Nanobody recognition of a helical surface on a Halomonadaceae esterase

A glutamate on a helix of the target, an esterase from Halomonadaceae, lies at the centre of the site considered here. The structures and outcomes that follow are computed predictions, not laboratory measurements.

Target sequence: MNDHANAVDNVLYLHGFNSHPGSAKAELTRRACEQARPRPRFIAPALSHHPGPAWQTAQEVMSTLTGRTMVIGSSMGGFLAMGLARTHDVASVVLINPAVDPLKIALERMGAEIEHVETGEMFVIDESFADALREQQAEVVNAERFLVLLGSEDEILDYRQALEMLEGSRFVINEGDDHGLSRYPELLSTVLAHGGLTLPEDFNPVP

Starting nanobody: EVQLVESGGGVVQPGGSLRLSCVASRITGDIDVMAWYRQTPGNQRDWLATIIDDGDTAYADSVKGRFTVSRDNAKNTVYLQMNSLRPEDTALYYCRDSTYDYWGQGTLVTVSS

Computed backbone of the complex, before any changes:
């Protein structure tokens, strides 16, 4: 009767493009995991802006995790989470406004110069960036493992692409919400439950 | 500036052991993911092992049971203990700071009779 065996042991959080593991959603997720029952291990690696090294890091960290893992990915981190779900033993996946076709965006922005928000390093969206995305693009498999959180007014990514590409997933469409998914705090209990975890009644989302 | 410096490479006979070191000149308190790779001429770098800030580790199948990654946070150093070395372990060995995607210059290991 006790379903403890279905609870994930680990939560792996993958942040988006030109973001960092201390972002608002990542920190909120960390706080939720710290108070969850049972309490999972939470890890959120810093990921390169470049999808090649970012994918390498995601795989490295995933390989250190023993037991059942829920992978949570935001935007570009969602693209990486989809890749891990295809290539590793991932128990469940949460996607937050995922970039399901980031190659198209990269090709449209070829040559753009961007400053890394954390390090100040300048980088360019170039052919190596696009090549890495081509190599990482994969069919979605076992979509039933996926919980997909979408804002219907996402100004960066057309949420309907996710509906098409992730058919068979559980969708939560947040009417009127944008790419930042401002309603994410209201979804935390649903996110944790997708990993077999319980958010306590007295959870404090404010840091 | 972040700098990774590998050392400990050399020539060793088959069945021998070496311990590689990787010293980092910068640590900021961020999540610290460190890895070892190796490269033979004309090939891409092969992942060998990863160690994360809480001490958890992972290994490639080709080295599991023979290689051990460890860390000494007081010295900002990561180690690769290599035992039961084989001629096919001959390579240039690199340390990677996976958090920031920095690489060292490499240290050469030659396993030869």

Numbering runs sequentially along each chain and follows no antibody scheme. In the starting design, that glutamate, target Glu60, forms a salt bridge with binder Arg96, accepts hydrogen bonds from Tyr37 and Ser98, and rests against Trp47 and Thr50. Binder Val33 meets target Val61, and Asp101 of CDR3 meets target Pro53. CDR2 covers target Ser63 and Thr64, while its Asp54 and Asp56 pair with target Arg41.

(1) Thr50→Asn underperforms the starting design in silico by a wide margin. This CDR2 threonine lies against target Glu60 and Thr64, and with asparagine no reliable complex is predicted. A compact, branched side chain may fit the helix better than an amide.

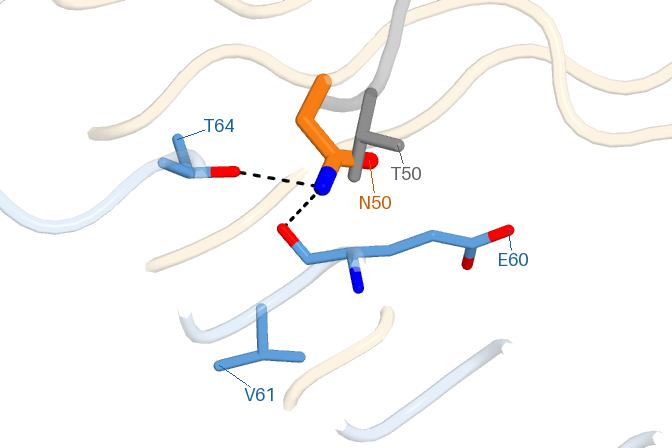
Thr50→Asn, with the old side chain in gray, the new one in orange, and target Glu60, Val61 and Thr64 in blue. In every panel, a dashed line is a polar contact in that particular model; only those that persist from model to model count as bonds in the text.

(2) Val33→Ala + Arg96→Ser + Ser98→Val strongly underperforms in silico. The mutant cannot be placed with confidence. It shortens the contact with target Val61 and removes both the charge and the hydroxyl that CDR3 offers Glu60. Arg96 also hydrogen-bonds to target Thr57 and the Pro53 backbone, so several losses could contribute.

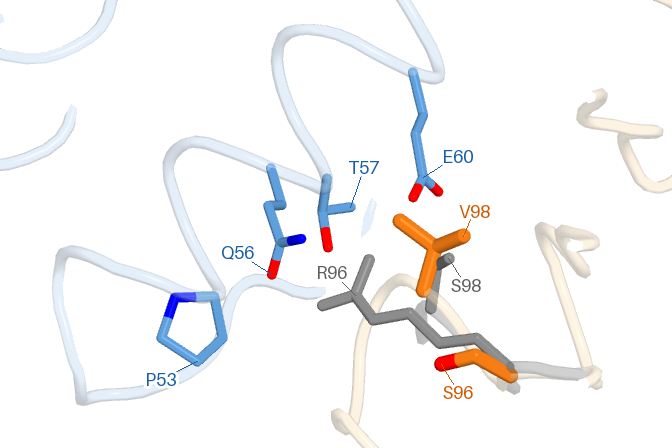
Ser98→Val and Arg96→Ser, overlaid on the earlier pose, with target Pro53, Gln56, Thr57 and Glu60.

(3) Val33→Leu + Ser98→Lys + Asp101→Tyr also underperforms heavily in silico. Larger side chains replace those touching target Val61, Thr57, Glu60 and Pro53, and no clear binding mode emerges. Lysine could in principle pair with Glu60, but crowding at any of these positions may outweigh that attraction.

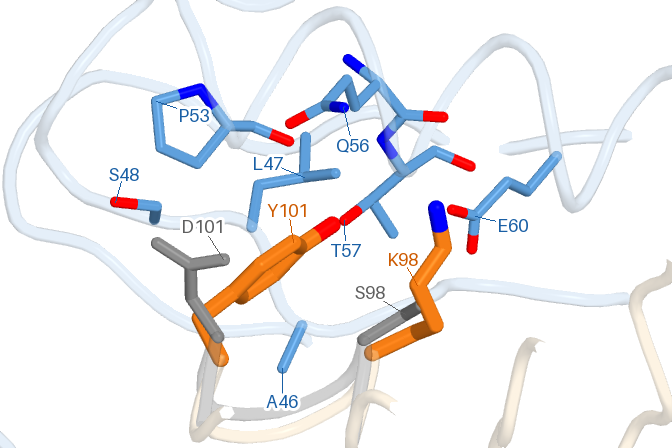
Ser98→Lys and Asp101→Tyr, overlaid on the earlier pose, near target Pro53, Thr57 and Glu60.

(4) Ser98→Asp alone greatly underperforms the starting design in silico. The serine hydrogen-bonds to target Glu60 and, through its backbone, to target Thr57. Aspartate would set one carboxylate beside another, a plausible reason why the mutant finds no dependable position.

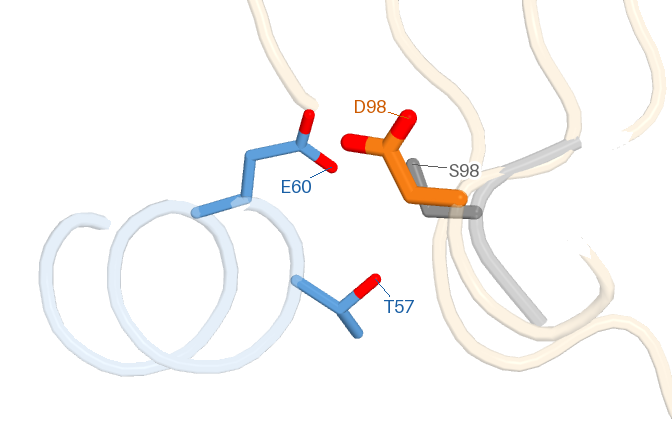
Ser98→Asp, overlaid on the earlier pose, with target Thr57 and Glu60.

(5) With Thr57→Ala, the binder underperforms sharply in silico. Its own Thr57, in CDR2, only grazes target Thr64, yet the mutant yields no trustworthy complex. So faint a contact does not explain the result.

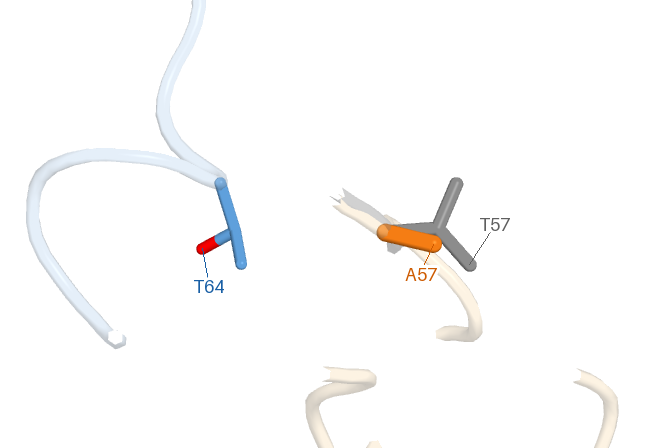
Binder Thr57→Ala beside target Thr64.

(6) Thr50→Arg underperforms severely in silico. The threonine's fit against target Glu60 and Thr64 gives way to an uncertain placement. Although arginine complements the glutamate's charge, the space here probably suits only a small residue.

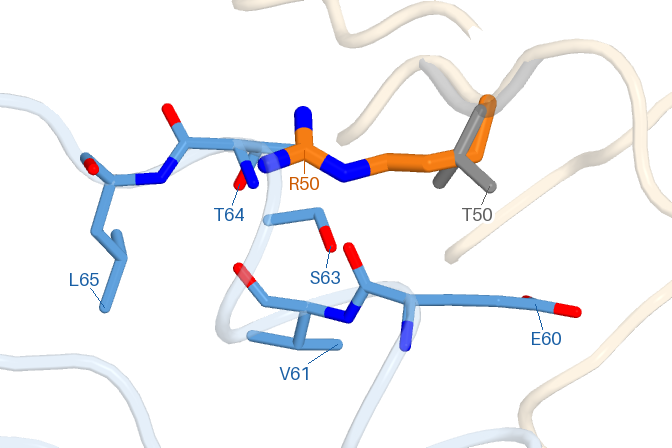
Thr50→Arg, overlaid on the earlier pose, near target Glu60, Ser63 and Thr64.

(7) Thr50→Gln + Asp56→Trp + Ala58→Leu underperforms in silico, leaving the starting nanobody as the best design so far. The original residues contact target Arg41, Glu60, Ser63 and Thr64, but the mutant is modelled on another surface. There Trp56 lies against target Arg160, Leu163 and Glu164, Leu58 meets Glu164, and Gln50 makes only glancing contact. Added bulk and a lost salt bridge may together disfavor the original site.

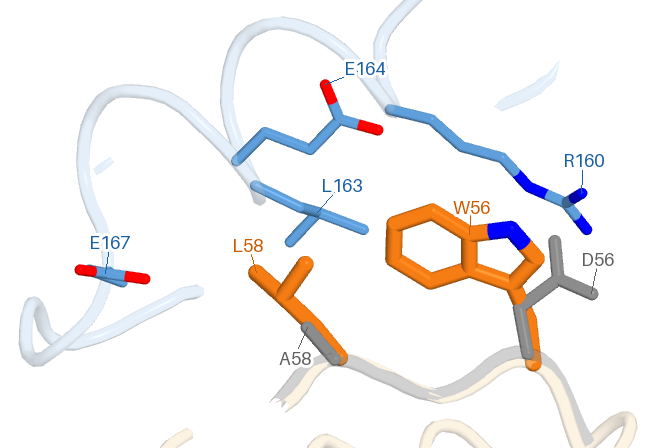
Asp56→Trp and Ala58→Leu, with the old binder overlaid on the new pose, near target Arg160, Leu163, Glu164 and Glu167.

(8) Ile52→Leu + Thr57→Ala + Ala58→Gly outperforms the starting design in silico and becomes the best design so far. Leu52 keeps the contact with target Thr64, Ala57 still only brushes it, and Gly58 touches target Ser63 and Thor64 more lightly than alanine does. Glycine's flexibility or leucine's shape may help CDR2 settle, but neither is tested alone. Thr57→Ala, harmful by itself, is carried forward with them, showing that a change's effect can depend on its neighbours.

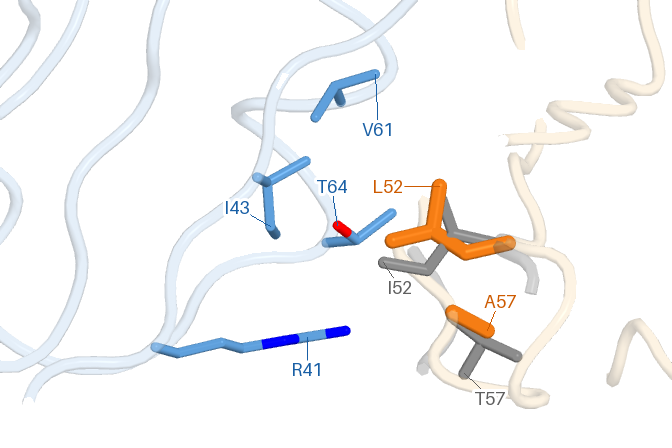
Binder Ile52→Leu and Thr57→Ala with target Arg41, Ile43, Val61 and Thr64.

(9) Ser98→Thr markedly underperforms this new design in silico. The binder shifts, and residue 98 trades its hydrogen bonds with target Thr57 and Glu60 for contact with Pro45 and a backbone hydrogen bond to Ala46. Binder Val33 moves from target Val61 to Ile43, and Leu52 and Asp53 engage target Arg41, while Trp47 and Thr50 lose their packing against Ser63 and Glu60, respectively. The hydroxyl survives, so the added methyl group probably fits poorly.

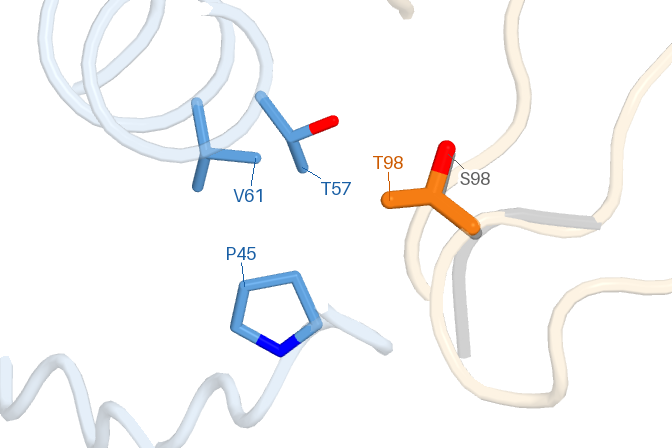
Ser98→Thr, with the old binder overlaid on the new pose, near target Pro45, Thr57 and Val61.

(10) Thr50→Arg + Asp54→Asn + Ala57→Ser underperforms by a large margin in silico. No convincing complex forms. Arginine again replaces the threonine facing target Glu60 and Thr64, asparagine cannot keep the salt bridge to Arg41, and serine alters a marginal contact with Thr64. Mutant 6 makes the arginine a suspect, without clearing the others.

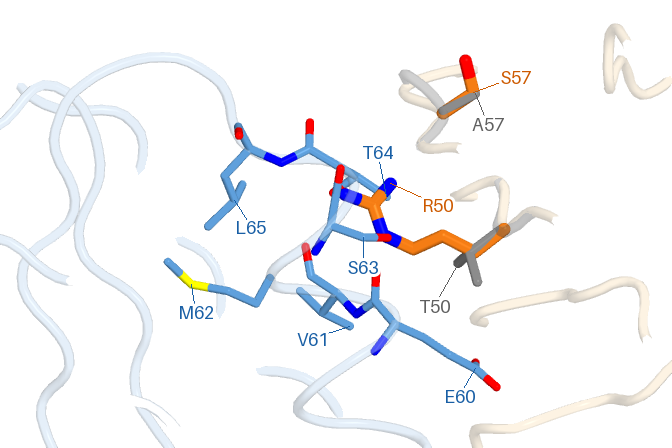
Thr50→Arg and Ala57→Ser, overlaid on the earlier pose, along target Glu60 to Leu65.

(11) Asp53→Leu outperforms the best design so far in silico and is retained. Neither residue makes a persistent contact with the target, so the contacts offer no explanation. An indirect effect on the shape or charge of CDR2 is possible.

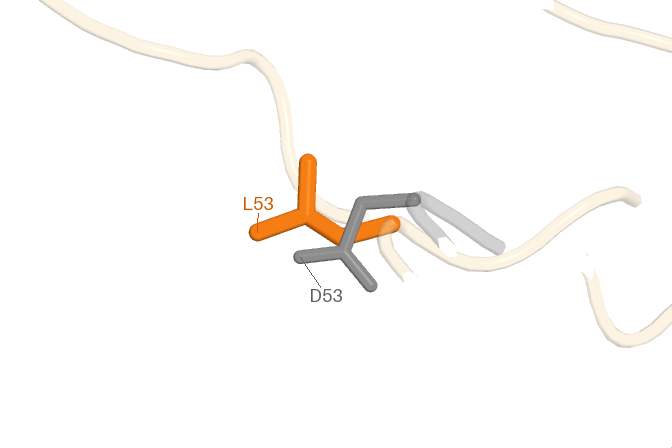
Binder Asp53→Leu, with no target residue near enough to draw.

(12) Leu52→Arg + Ala57→Pro + Gly58→Asp underperforms steeply in silico. The replaced residues lie on or near target Thr64, and the mutant's position is unresolved. New charges beside this uncharged patch, or proline's restriction of the backbone, could be responsible.

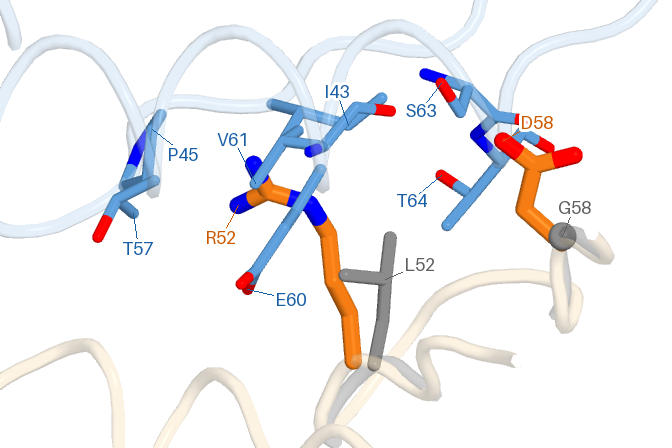
Leu52→Arg and Gly58→Asp, overlaid on the earlier pose, near target Ile43, Val61, Ser63 and Thr64.

(13) Asp32→Glu + Asp56→Asn + Gly58→Asp strongly underperforms in silico. Glu32 sits more firmly against target Pro45, and Asp58 gains a hydrogen bond to Ser63. However, Asn56 loses the salt bridge to target Arg41, and binder Val33, Tyr37 and Trp47 lose packing against target Val61, Glu60 and Ser63. The local gains apparently fail to offset these losses.

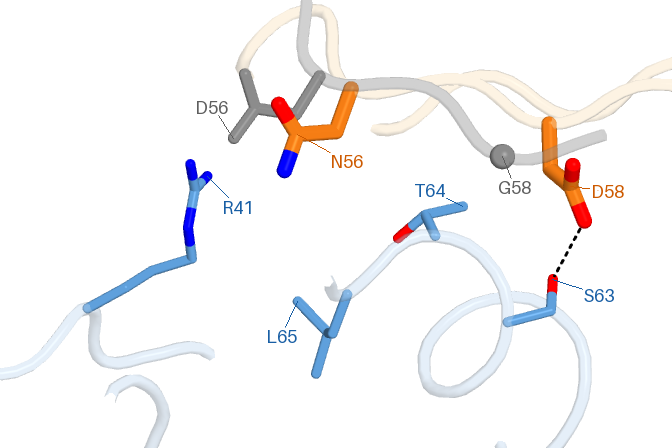
Asp56→Asn and Gly58→Asp with target Arg41, Ser63, Thr64 and Leu65.

(14) The Asp101→Glu mutant greatly underperforms in silico. Aspartate rests against target Pro53, whereas glutamate gives no reliable arrangement. Because the charge is conserved, side-chain length probably matters, either for that contact or for the conformation of CDR3.

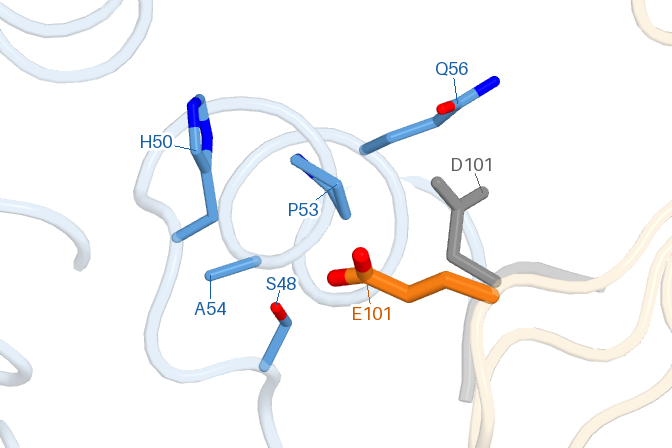
Asp101→Glu, overlaid on the earlier pose, near target Ser48, Pro53 and Gln56.

(15) Asp56→Arg + Ser98→Ile + Thr99→Ser underperforms heavily in silico. The prediction settles on no credible complex. Arg56 would face target Arg41 with a like charge, and Ile98 has no hydroxyl for Glu60. Thr99 only skims target Ala46 and Ser48, and the effect of replacing it cannot be separated here.

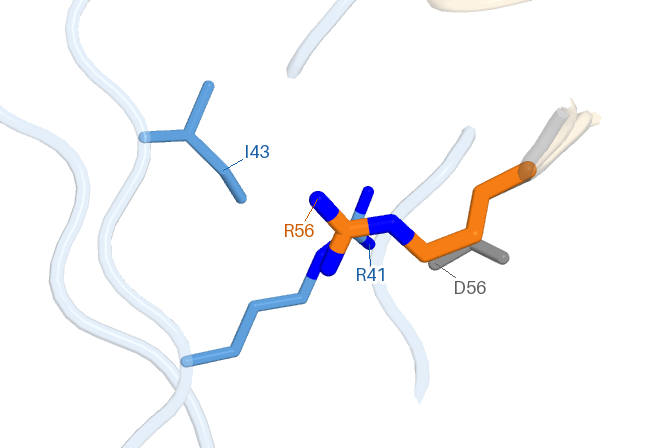
Asp56→Arg, overlaid on the earlier pose, with target Arg41 and Ile43.

(16) Thr99→Ser alone far outperforms the best design so far in silico and is carried forward. Serine keeps the light contacts with target Ala46 and Ser48 and also brushes Leu47, while binder Thr50 gains a hydrogen bond to target Glu60. Removing a methyl group may let the binder seat itself better on the helix. The loss in mutant 15 therefore probably arises from the accompanying changes.

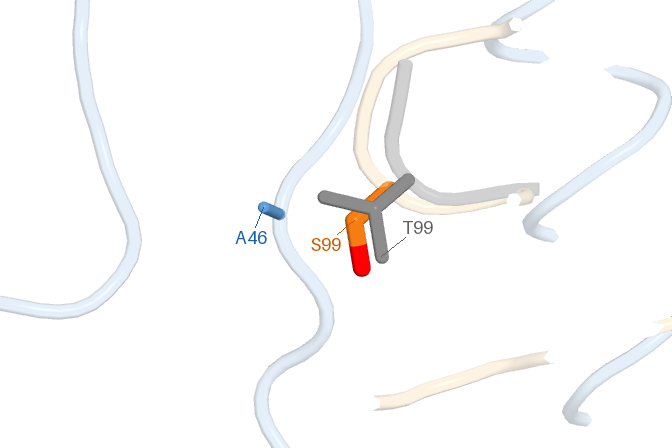
Thr99→Ser beside target Ala46.

(17) Tyr100→His roughly matches the best design so far in silico and is not adopted. Neither ring engages the target consistently, which fits the lack of a clear effect.

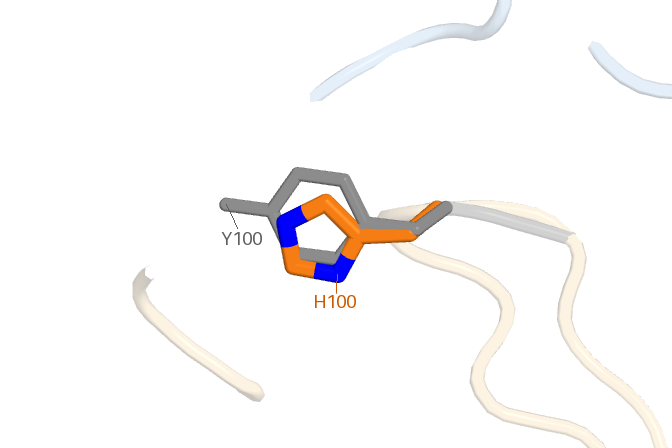
Tyr100→His, with no target residue near enough to draw.

The best design overall is mutant 16, which carries Ile52→Leu + Asp53→Leu + Thr57→Ala + Ala58→Gly + Thr99→Ser. It far outperforms the starting nanobody in silico, and its interface is predicted with confidence.

Final sequence: EVQLVESGGGVVQPGGSLRLSCVASRITGDIDVMAWYRQTPGNQRDWLATILLDGDAGYADSVKGRFTVSRDNAKNTVYLQMNSLRPEDTALYYCRDSSYDYWGQGTLVTVSS

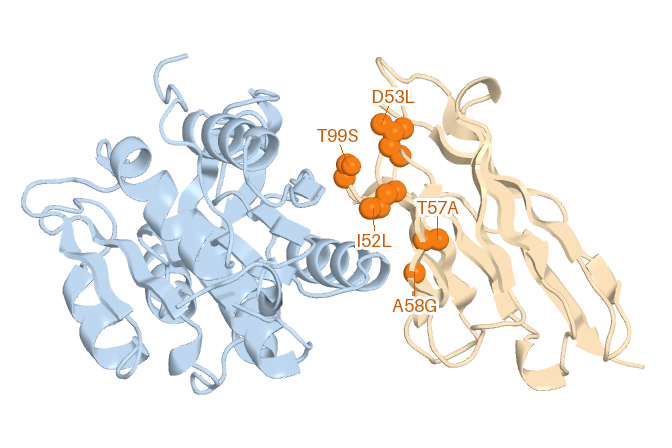
The final complex, with the target in pale blue, the binder in pale orange, and side chains that differ from the start as orange spheres.

For this target, the predictions favor a binder that surrounds Glu60 with a positive charge at position 96, hydroxyl groups at 37, 50 and 98, and an aromatic ring at 47. On either side, they favor aspartates at 54 and 56 facing target Arg41, aliphatic residues at 33 and 52 against target Val61 and Thr64, and a short aspartate at 101 against target Pro53. At the binder's margins, they prefer leucine at 53, serine at 99, and Ala57 and Gly58 in combination with Leu52. They disfavor every replacement tried for Thr50 or Ser98, even threonine at 98, as well as a longer acid at 101 and the combinations that remove an acid facing Arg41 or add charge beside Thr64.